# Designing a minibinder against bacterial ribonuclease HII

The surface we are looking at on bacterial ribonuclease HII is built from strands, flanking helices and short loops, with hydrophobic patches set among charged side chains. Our 86-residue minibinder covers it with two helices and their connecting loop.

Target: MVMKPNFNEEKKLWKQGIECVVGLDEAGRGPLAGPVVAGAVVVNSKFKNQNAKLQFKIQNLKIDDSKKLTEKQREECYESLTNHKDITFGVGVVSEKVIDKINILEATKLAMARALKNLSAASPIGLRPRDFLLLDGNFKVKSKIPQKSIIKGDAKVFSIAAASIIAKVTRDRLMQKMHTKYPHYGFNKHKGYGTALHIKNLEQFGACKIHRKTFRGTKQN

Starting binder: RDDDDDDDDDDDDDDEEEEEEEELEERLENKLDAAFERIAKKYARRADKNGKLSPEDREEMQDEMFEEIAKSDEELIKRHDRKQRR

Here is the predicted structure of the unmutated complex.
């Protein structure tokens, strides 16, 4: 049985005097179209007296099951997270054109760096080299801030799970806007992933401007 | 045995190219930092006492930030394309 996301990693770092512990995760590495998006989340280390309300919402929304959540449930969790006084967040976006130039792994790292910059601009204090990054996965980003990669971190670490939701909802909203501009592909439903519907429409209409031209599934026969 | 004087292919030119690309990327990242800071200040006046924006103001701020990212990406792509041409 997999444990639900909790604050154990954050608490270890808070005990060391590190106040800004940033959770990082991305959405959109696999799609054939659209950007990759990263979320960055900091939970205020001094919210202990308010912890019950946030912990209650998290338990009821079951963030560990975010991949199983309906779109509506993810949106509700997003609104709870982004409106909470003890949660600061940032988002980073890297376009399909940049993905084609530098590859998806480097684009993901760039998205995470951009999420950190966005988070820093939104914070009264900003991010400092004495802070700490907790990343989902098994890679690291180029940063002066110390970091730890956690495999399946979105299932284990609250700030990473929150970042995952923010990245996913942000990307899904961008893809819904792209459906308005490019309505023939089904972006409002498949969000750019290589579903049967998407492949069929690629064969009929060809790739549009937001398709990742270097991805194997977007190349026309 | 004195193998240390053998002439191997040197990649010094590749190192200089990487340094120039890193400097360009740093300049673009600094421009983006300044844009994000300006946009955050613009919307700070709309925040409530907890520093939170309404969903509508948050989406508007995000759209402006995404626009700045798009500009940065276009410049990176154009400069990359010029470097590919000789």
């Amino acid at each position: 049985m997999v444990m639900k996301p909790n604050f154990n990693e954050e608490k270890k770092l808070w005990k060391q005097g590190i106040e800004c512990v940033v959770g990082l995760d991305e959405a959109g590495r696999g799609p054939l179209a659209g950007p990759v998006v990263a979320g960055a989340v900091v939970v205020n280390s001094k919210f202990k007296n308010q912890n019950a309300k946030l912990q209650f919402k998290i338990q009821n929304l079951k963030i560990d099951d975010s991949k199983k959540l309906t779109e509506k449930q993810r949106e509700e969790c997003y609104e709870s997270l982004t409106n909470h006084k003890d949660i600061t967040f940032g988002v980073g976006v890297v376009s399909e054109k940049v993905i084609d130039k530098i590859n998806i792994l480097e684009a993901t790292k760039l998205a995470m760096a951009r999420a950190l910059k966005n988070l820093s601009a939104a914070s009264p204090i900003g991010l400092r080299p004495r802070d700490f990054l907790l990343l989902d996965g098994n890679f690291k980003v180029k940063s002066k801030i110390p970091q730890k990669s956690i495999i399946k971190g979105d299932a284990k670490v609250f700030s990473i799970a929150a970042a995952s939701i923010i990245a996913k909802v942000t990307r899904d909203r961008l893809m819904q806007k792209m459906h308005t501009k490019y309505p023939h592909y089904g972006f409002n439903k498949h969000k750019g992933y290589g579903t049967a519907l998407h492949i069929k429409n690629l064969e009929q209409f060809g790739a549009c401007k937001i398709h990742r031209k270097t991805f194997r599934g977007t190349k026309q026969n | 045995r004195d193998d240390d004087d053998d002439d191997d292919d040197d990649d010094d030119d590749d190192d200089e190219e990487e340094e120039e690309e890193e400097e360009l990327e740093e300049r673009l990242e600094n421009k983006l930092d300044a844009a994000f800071e300006r946009i955050a200040k613009k919307y700070a006046r709309r925040a409530d006492k907890n520093g939170k924006l309404s969903p509508e103001d948050r989406e508007e701020m995000q759209d402006e930030m995404f626009e700045e990212i798009a500009k940065s990406d276009e410049e990176l792509i154009k400069r990359h394309d010029r470097k590919q041409r000789r």

Every structure and binding outcome here is computed rather than measured. Each design mutates the best binder so far, which we call the reference.

## 1. R58N

Arg58, in the binder's second helix, makes a salt bridge with target Glu79, hydrogen-bonds to Asn83 and rests against Thr82 and Phe89. Here's what R58N does in the prediction: it lowers affinity sharply. No reliable pose emerges. Asparagine, short and neutral, probably cannot replace arginine's reach or charge.

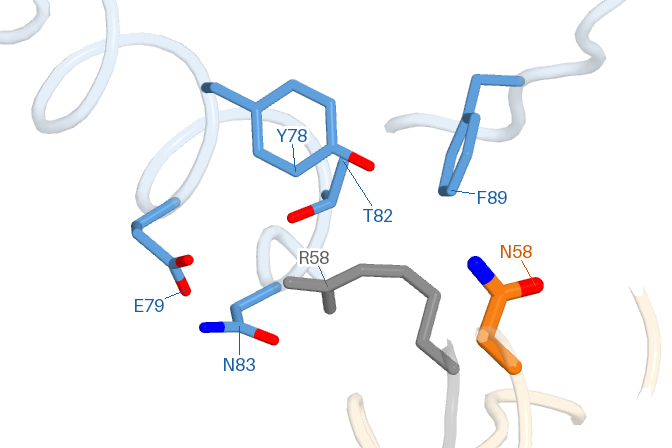
R58N near target Glu79, Thr82, Asn83 and Phe89, with the old side chain gray, the new one orange and target residues blue. In every panel, a dashed line is a polar contact in that particular model; only those that persist from model to model count as bonds in the text.

## 2. E59Q/Q62H

In the same helix, Glu59 grazes target Arg173 and Lys177, while Gln62 brushes Tyr78, Phe89 and Val91. The variant, modelled in complex with the target, is seemingly no different as a binder. Gln59 hydrogen-bonds to Arg173 and His62 packs against Phe89 and Val91, but these contacts bring no evident gain, so the reference stays.

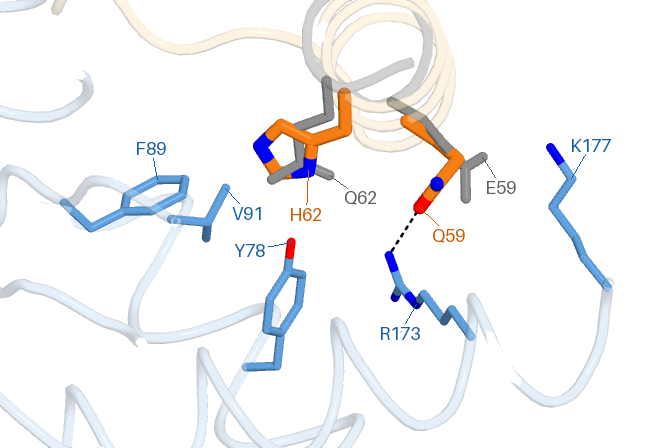
E59Q/Q62H with target Tyr78, Phe89, Val91, Arg173 and Lys177.

## 3. R58Y

We return to binder Arg58 and its polar links to target Glu79 and Asn83. R58Y is predicted to leave the binder less able to bind. Tyrosine still lies against Phe89, but both links are gone. Packing alone, it appears, cannot stand in for them.

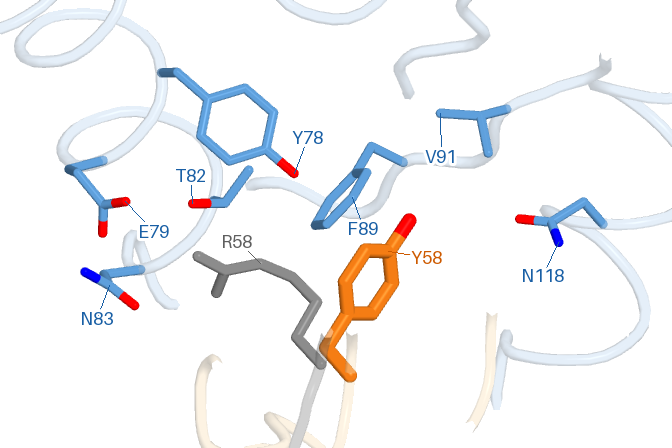
R58Y with target Glu79, Thr82, Asn83 and Phe89.

## 4. E29R/L53E

Glu29, in the first helix, leans on target Lys117, and Leu53, in the loop, just reaches Asn83. On the matter of E29R/L53E, predicted binding suffers badly. The complex has no trustworthy pose. Arginine might be repelled by this positive part of the target, but we cannot separate the two mutations.

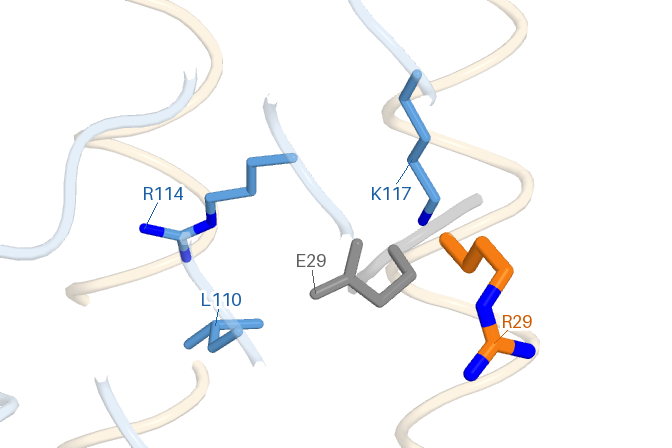
E29R with target Leu110, Arg114 and Lys117.

## 5. R58S/Q62L

This pair replaces Arg58, partner of target Glu79, and Gln62, which skims Phe89 and Val91. In the model, the variant seems to bind far less strongly than the reference. No convincing pose is found. Losing arginine is the likely cause, given the other substitutions there, although Leu62 may contribute.

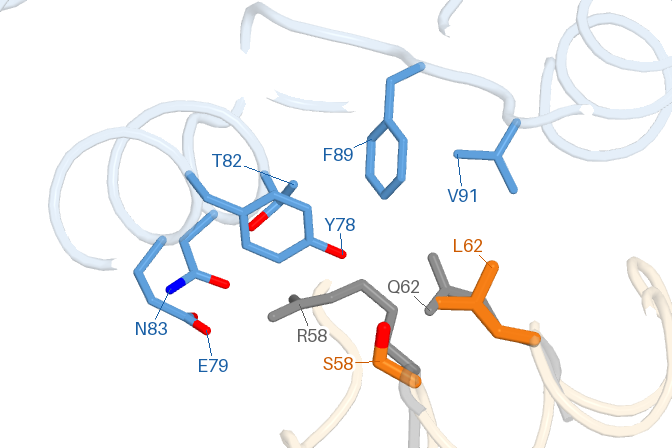
R58S/Q62L laid onto the reference pose, with target Tyr78, Glu79, Phe89 and Val91.

## 6. S72T

Ser72, in the second helix, makes only glancing contact with target Arg114. What is modelled here is S72T, and it appears to enhance binding. This becomes our reference.

Threonine's own contact is just as slight, so it does not explain the gain. Elsewhere, binder Glu29 gains a salt bridge to Arg114 and a backbone hydrogen bond to Lys117, and binder Asp73 bonds to the Ser95 backbone. Binder Asp33 loses its salt bridge to Lys117. The extra methyl group may subtly reseat the helices.

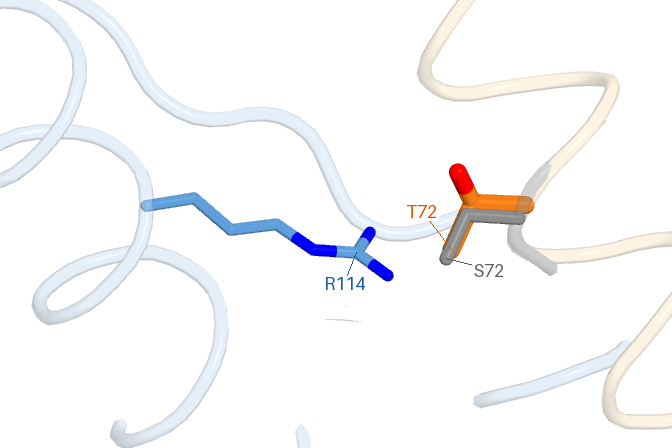
S72T beside target Arg114.

## 7. M65I

Met65, also in the second helix, sits at the fringe of target Asn118. Here's what M65I does: it raises predicted affinity, and we carry it forward with S72T. Isoleucine only grazes Asn118 too, so the contacts offer no explanation. Perhaps the less flexible side chain steadies the binder's own packing.

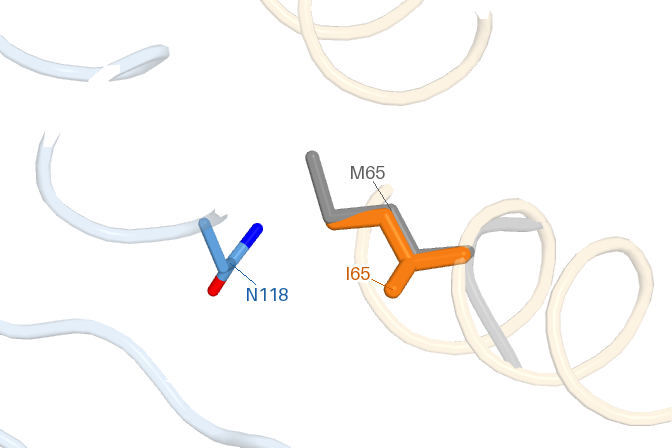
M65I beside target Asn118.

## 8. K52Q/D73W

The binder's loop residue Lys52 hydrogen-bonds to the backbone of target Thr82, His84 and Ile87. In the second helix, Asp73 bonds to target Ser95, packs against Val98 and pairs with Arg114. The modelled variant is seemingly a much weaker binder.

The pose changes. Gln52 keeps only a contact with Lys85, while Trp73 lies against target Gly34, Pro35, Leu174, Met178 and Ile210 and bonds to Glu96. Two polar networks disappear together, and either loss could be responsible.

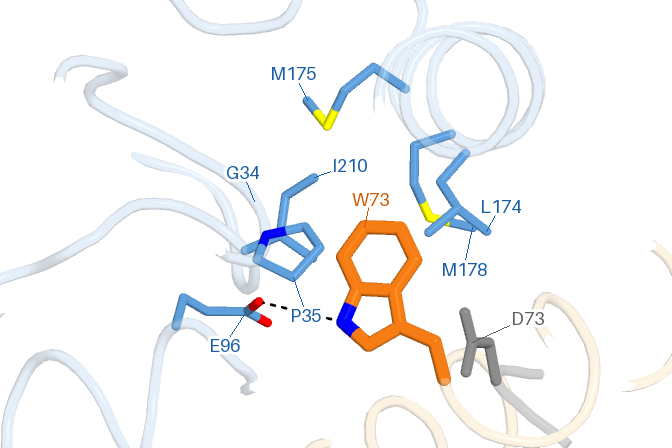
D73W with target Gly34, Pro35, Glu96, Leu174, Met178 and Ile210, the old binder laid onto the new pose.

## 9. E29L/F36L

In the first helix, Glu29 now touches target Leu110 and pairs with Arg114, while Phe36 covers Lys117 and Asn118. E29L/F36L is expected to leave the binder far less able to bind. No dependable pose results. Removing both a charge and a broad ring plausibly loosens this helix, though their shares are unknown.

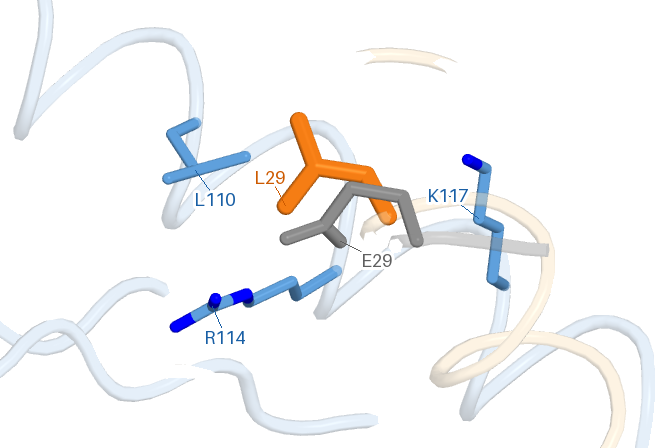
E29L laid onto the reference pose, with target Leu110, Arg114 and Lys117.

## 10. P55V/F66W

Pro55, early in the second helix, brushes target Glu79 and Asn83. Further along, Phe66 nestles among Val91, Val93, Thr170 and Leu174. For P55V/F66W, computed binding suffers greatly.

Trp66 loses Val91, Val55 merely grazes Glu79, and binder Arg58 loses a hydrogen bond to Thr82. Tryptophan may be too bulky, or removing proline may disturb the start of the helix.

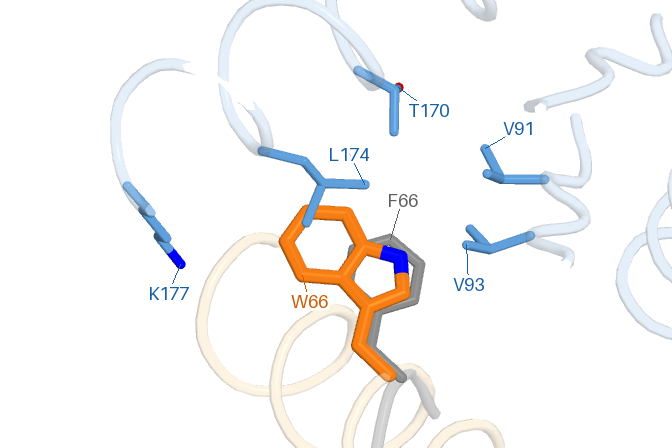
F66W with target Val91, Val93, Thr170 and Leu174.

## 11. E21K

Glu21, in the first helix, forms a salt bridge with target Lys101. It seems from the model that E21K binds about as strongly as the reference, which we keep. Lysine finds no lasting partner, suggesting that this bridge contributes little.

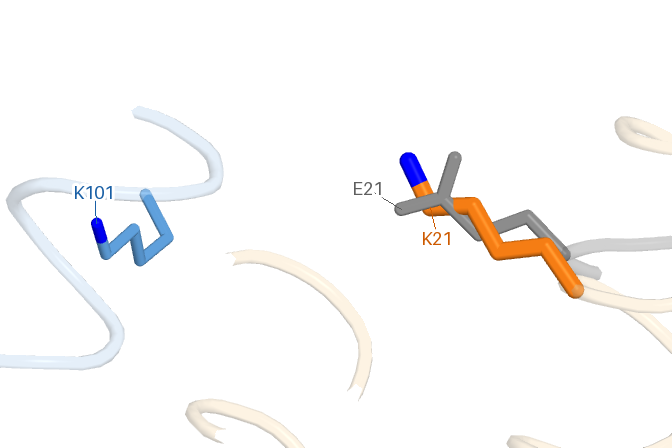
E21K beside target Lys101.

## 12. L32N/E59R

Leu32, in the first helix, rests on target Arg114, and Glu59 lightly touches Lys177. We model L32N/E59R, and it appears to impair binding.

Asn32 makes no stable contact, and the first helix loses other interactions, including Glu29's salt bridge to target Arg114. Arg59 presses against the like-charged target Arg173. Lost packing, repulsion or both could account for the result.

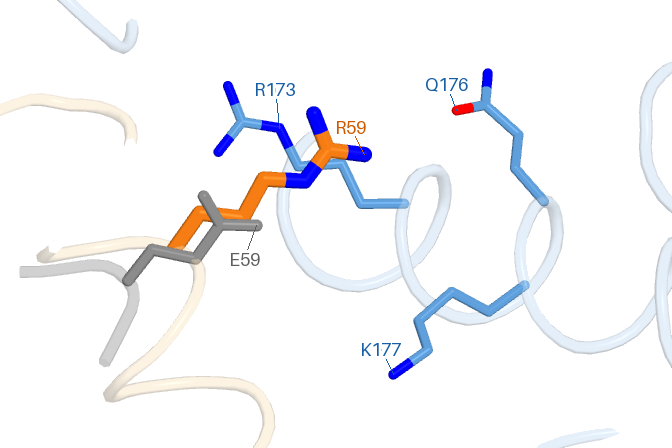
E59R with target Arg173, Gln176 and Lys177.

## 13. E59V

Now Glu59, with its faint contact to target Lys177, changes alone. Here's what E59V does: it keeps predicted affinity about the same. Valine has no persistent target contact, so the negative charge looks dispensable. The reference stands.

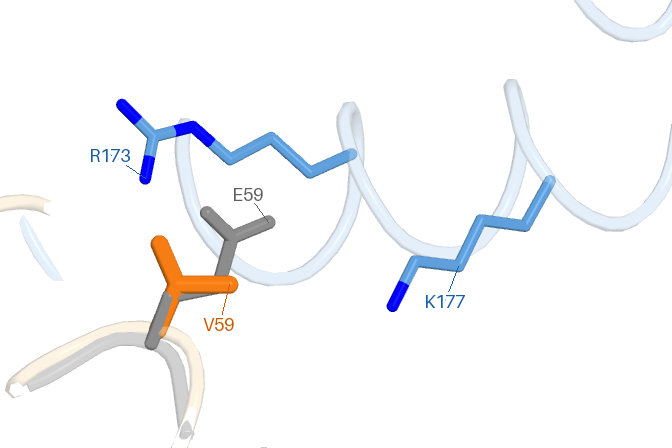
E59V with target Arg173 and Lys177.

## 14. F66I

Binder Phe66 spans target Val91, Val93, Thr170 and Leu174. The F66I variant, modelled with the target, is seemingly a weaker binder. Isoleucine retains only Leu174. Being hydrophobic is apparently not enough here; the phenyl ring's shape probably matters.

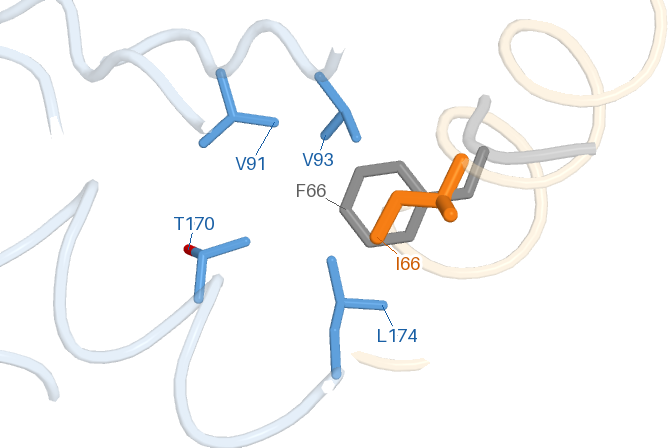
F66I with target Val91, Val93, Thr170 and Leu174.

## 15. E21F/I69Q

Glu21 pairs with target Lys101, and Ile69, in the second helix, lies against Val93. E21F/I69Q is predicted to leave the binder better able to bind, and it becomes the reference.

Phe21 trades the apparently expendable salt bridge for packing on target Ile102. Gln69 contacts Gly92, Val93 and Arg114 and hydrogen-bonds to the Val93 backbone, as an amide can and isoleucine's side chain cannot. Either mutation could supply the gain, which comes despite binder Glu59 now lying near the like-charged target Glu79.

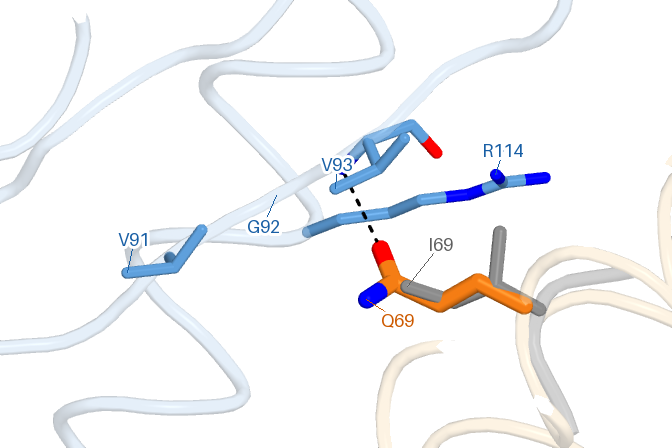
I69Q with target Val91, Gly92, Val93 and Arg114.

## 16. D10L/Y43F

Neither Asp10, in the binder's opening loop, nor Tyr43, in its first helix, has a steady target contact. As for D10L/Y43F, predicted binding is essentially unaffected. The replacements also stay clear of the target. The Glu59–Glu79 approach disappears without evident benefit, and we keep the reference.

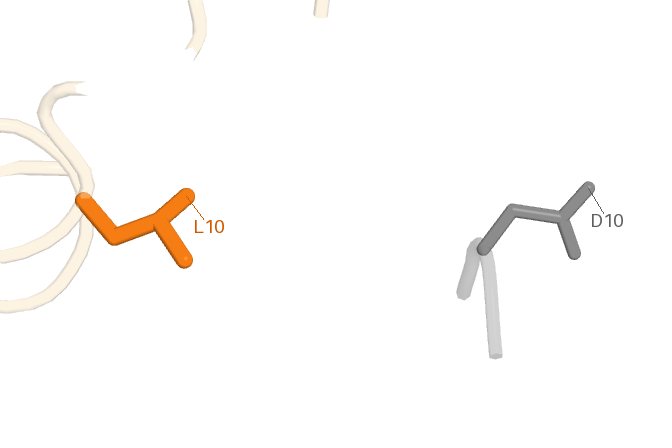
D10L, the old binder laid onto the new pose, with no target residue close enough to draw.

## What this target wants

The best binder is design 15, carrying E21F/M65I/I69Q/S72T. It has a confidently modelled interface and is predicted to bind far better than the start.

Final binder: RDDDDDDDDDDDDDDEEEEEFEELEERLENKLDAAFERIAKKYARRADKNGKLSPEDREEMQDEIFEEQAKTDEELIKRHDRKQRR

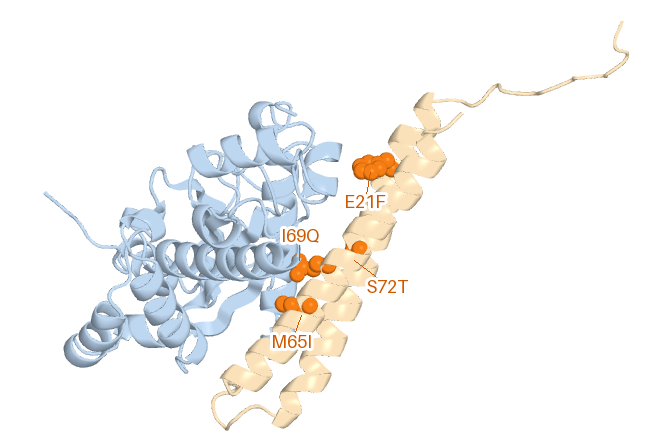
The final complex, with the target pale blue, the binder pale orange and the side chains that differ from the start as orange spheres.

The predictions most clearly favor two binder residues: arginine at 58, reaching target Glu79, Thr82 and Asn83, and phenylalanine at 66, fitting against Val93, Thr170 and Leu174. They also favor isoleucine at 65 and threonine at 72, for reasons that remain unclear. Phe21 against target Ile102 and Gln69 at the Val93 backbone are favored as a pair.

Evidence from double mutations supports keeping the binder's Lys52 for backbone hydrogen bonds, acidic Glu29 and Asp73 facing target Arg114, and hydrophobic Leu32 and Phe36 along the target's Arg114–Asn118 stretch. Binder position 59 tolerates glutamine or valine.

The predictions argue against trading Arg58 for a neutral side chain or Phe66 for a smaller branched one. More tentatively, they discourage tryptophan at 66 or 73, replacing Pro55, and placing arginine beside the target's own positive charges.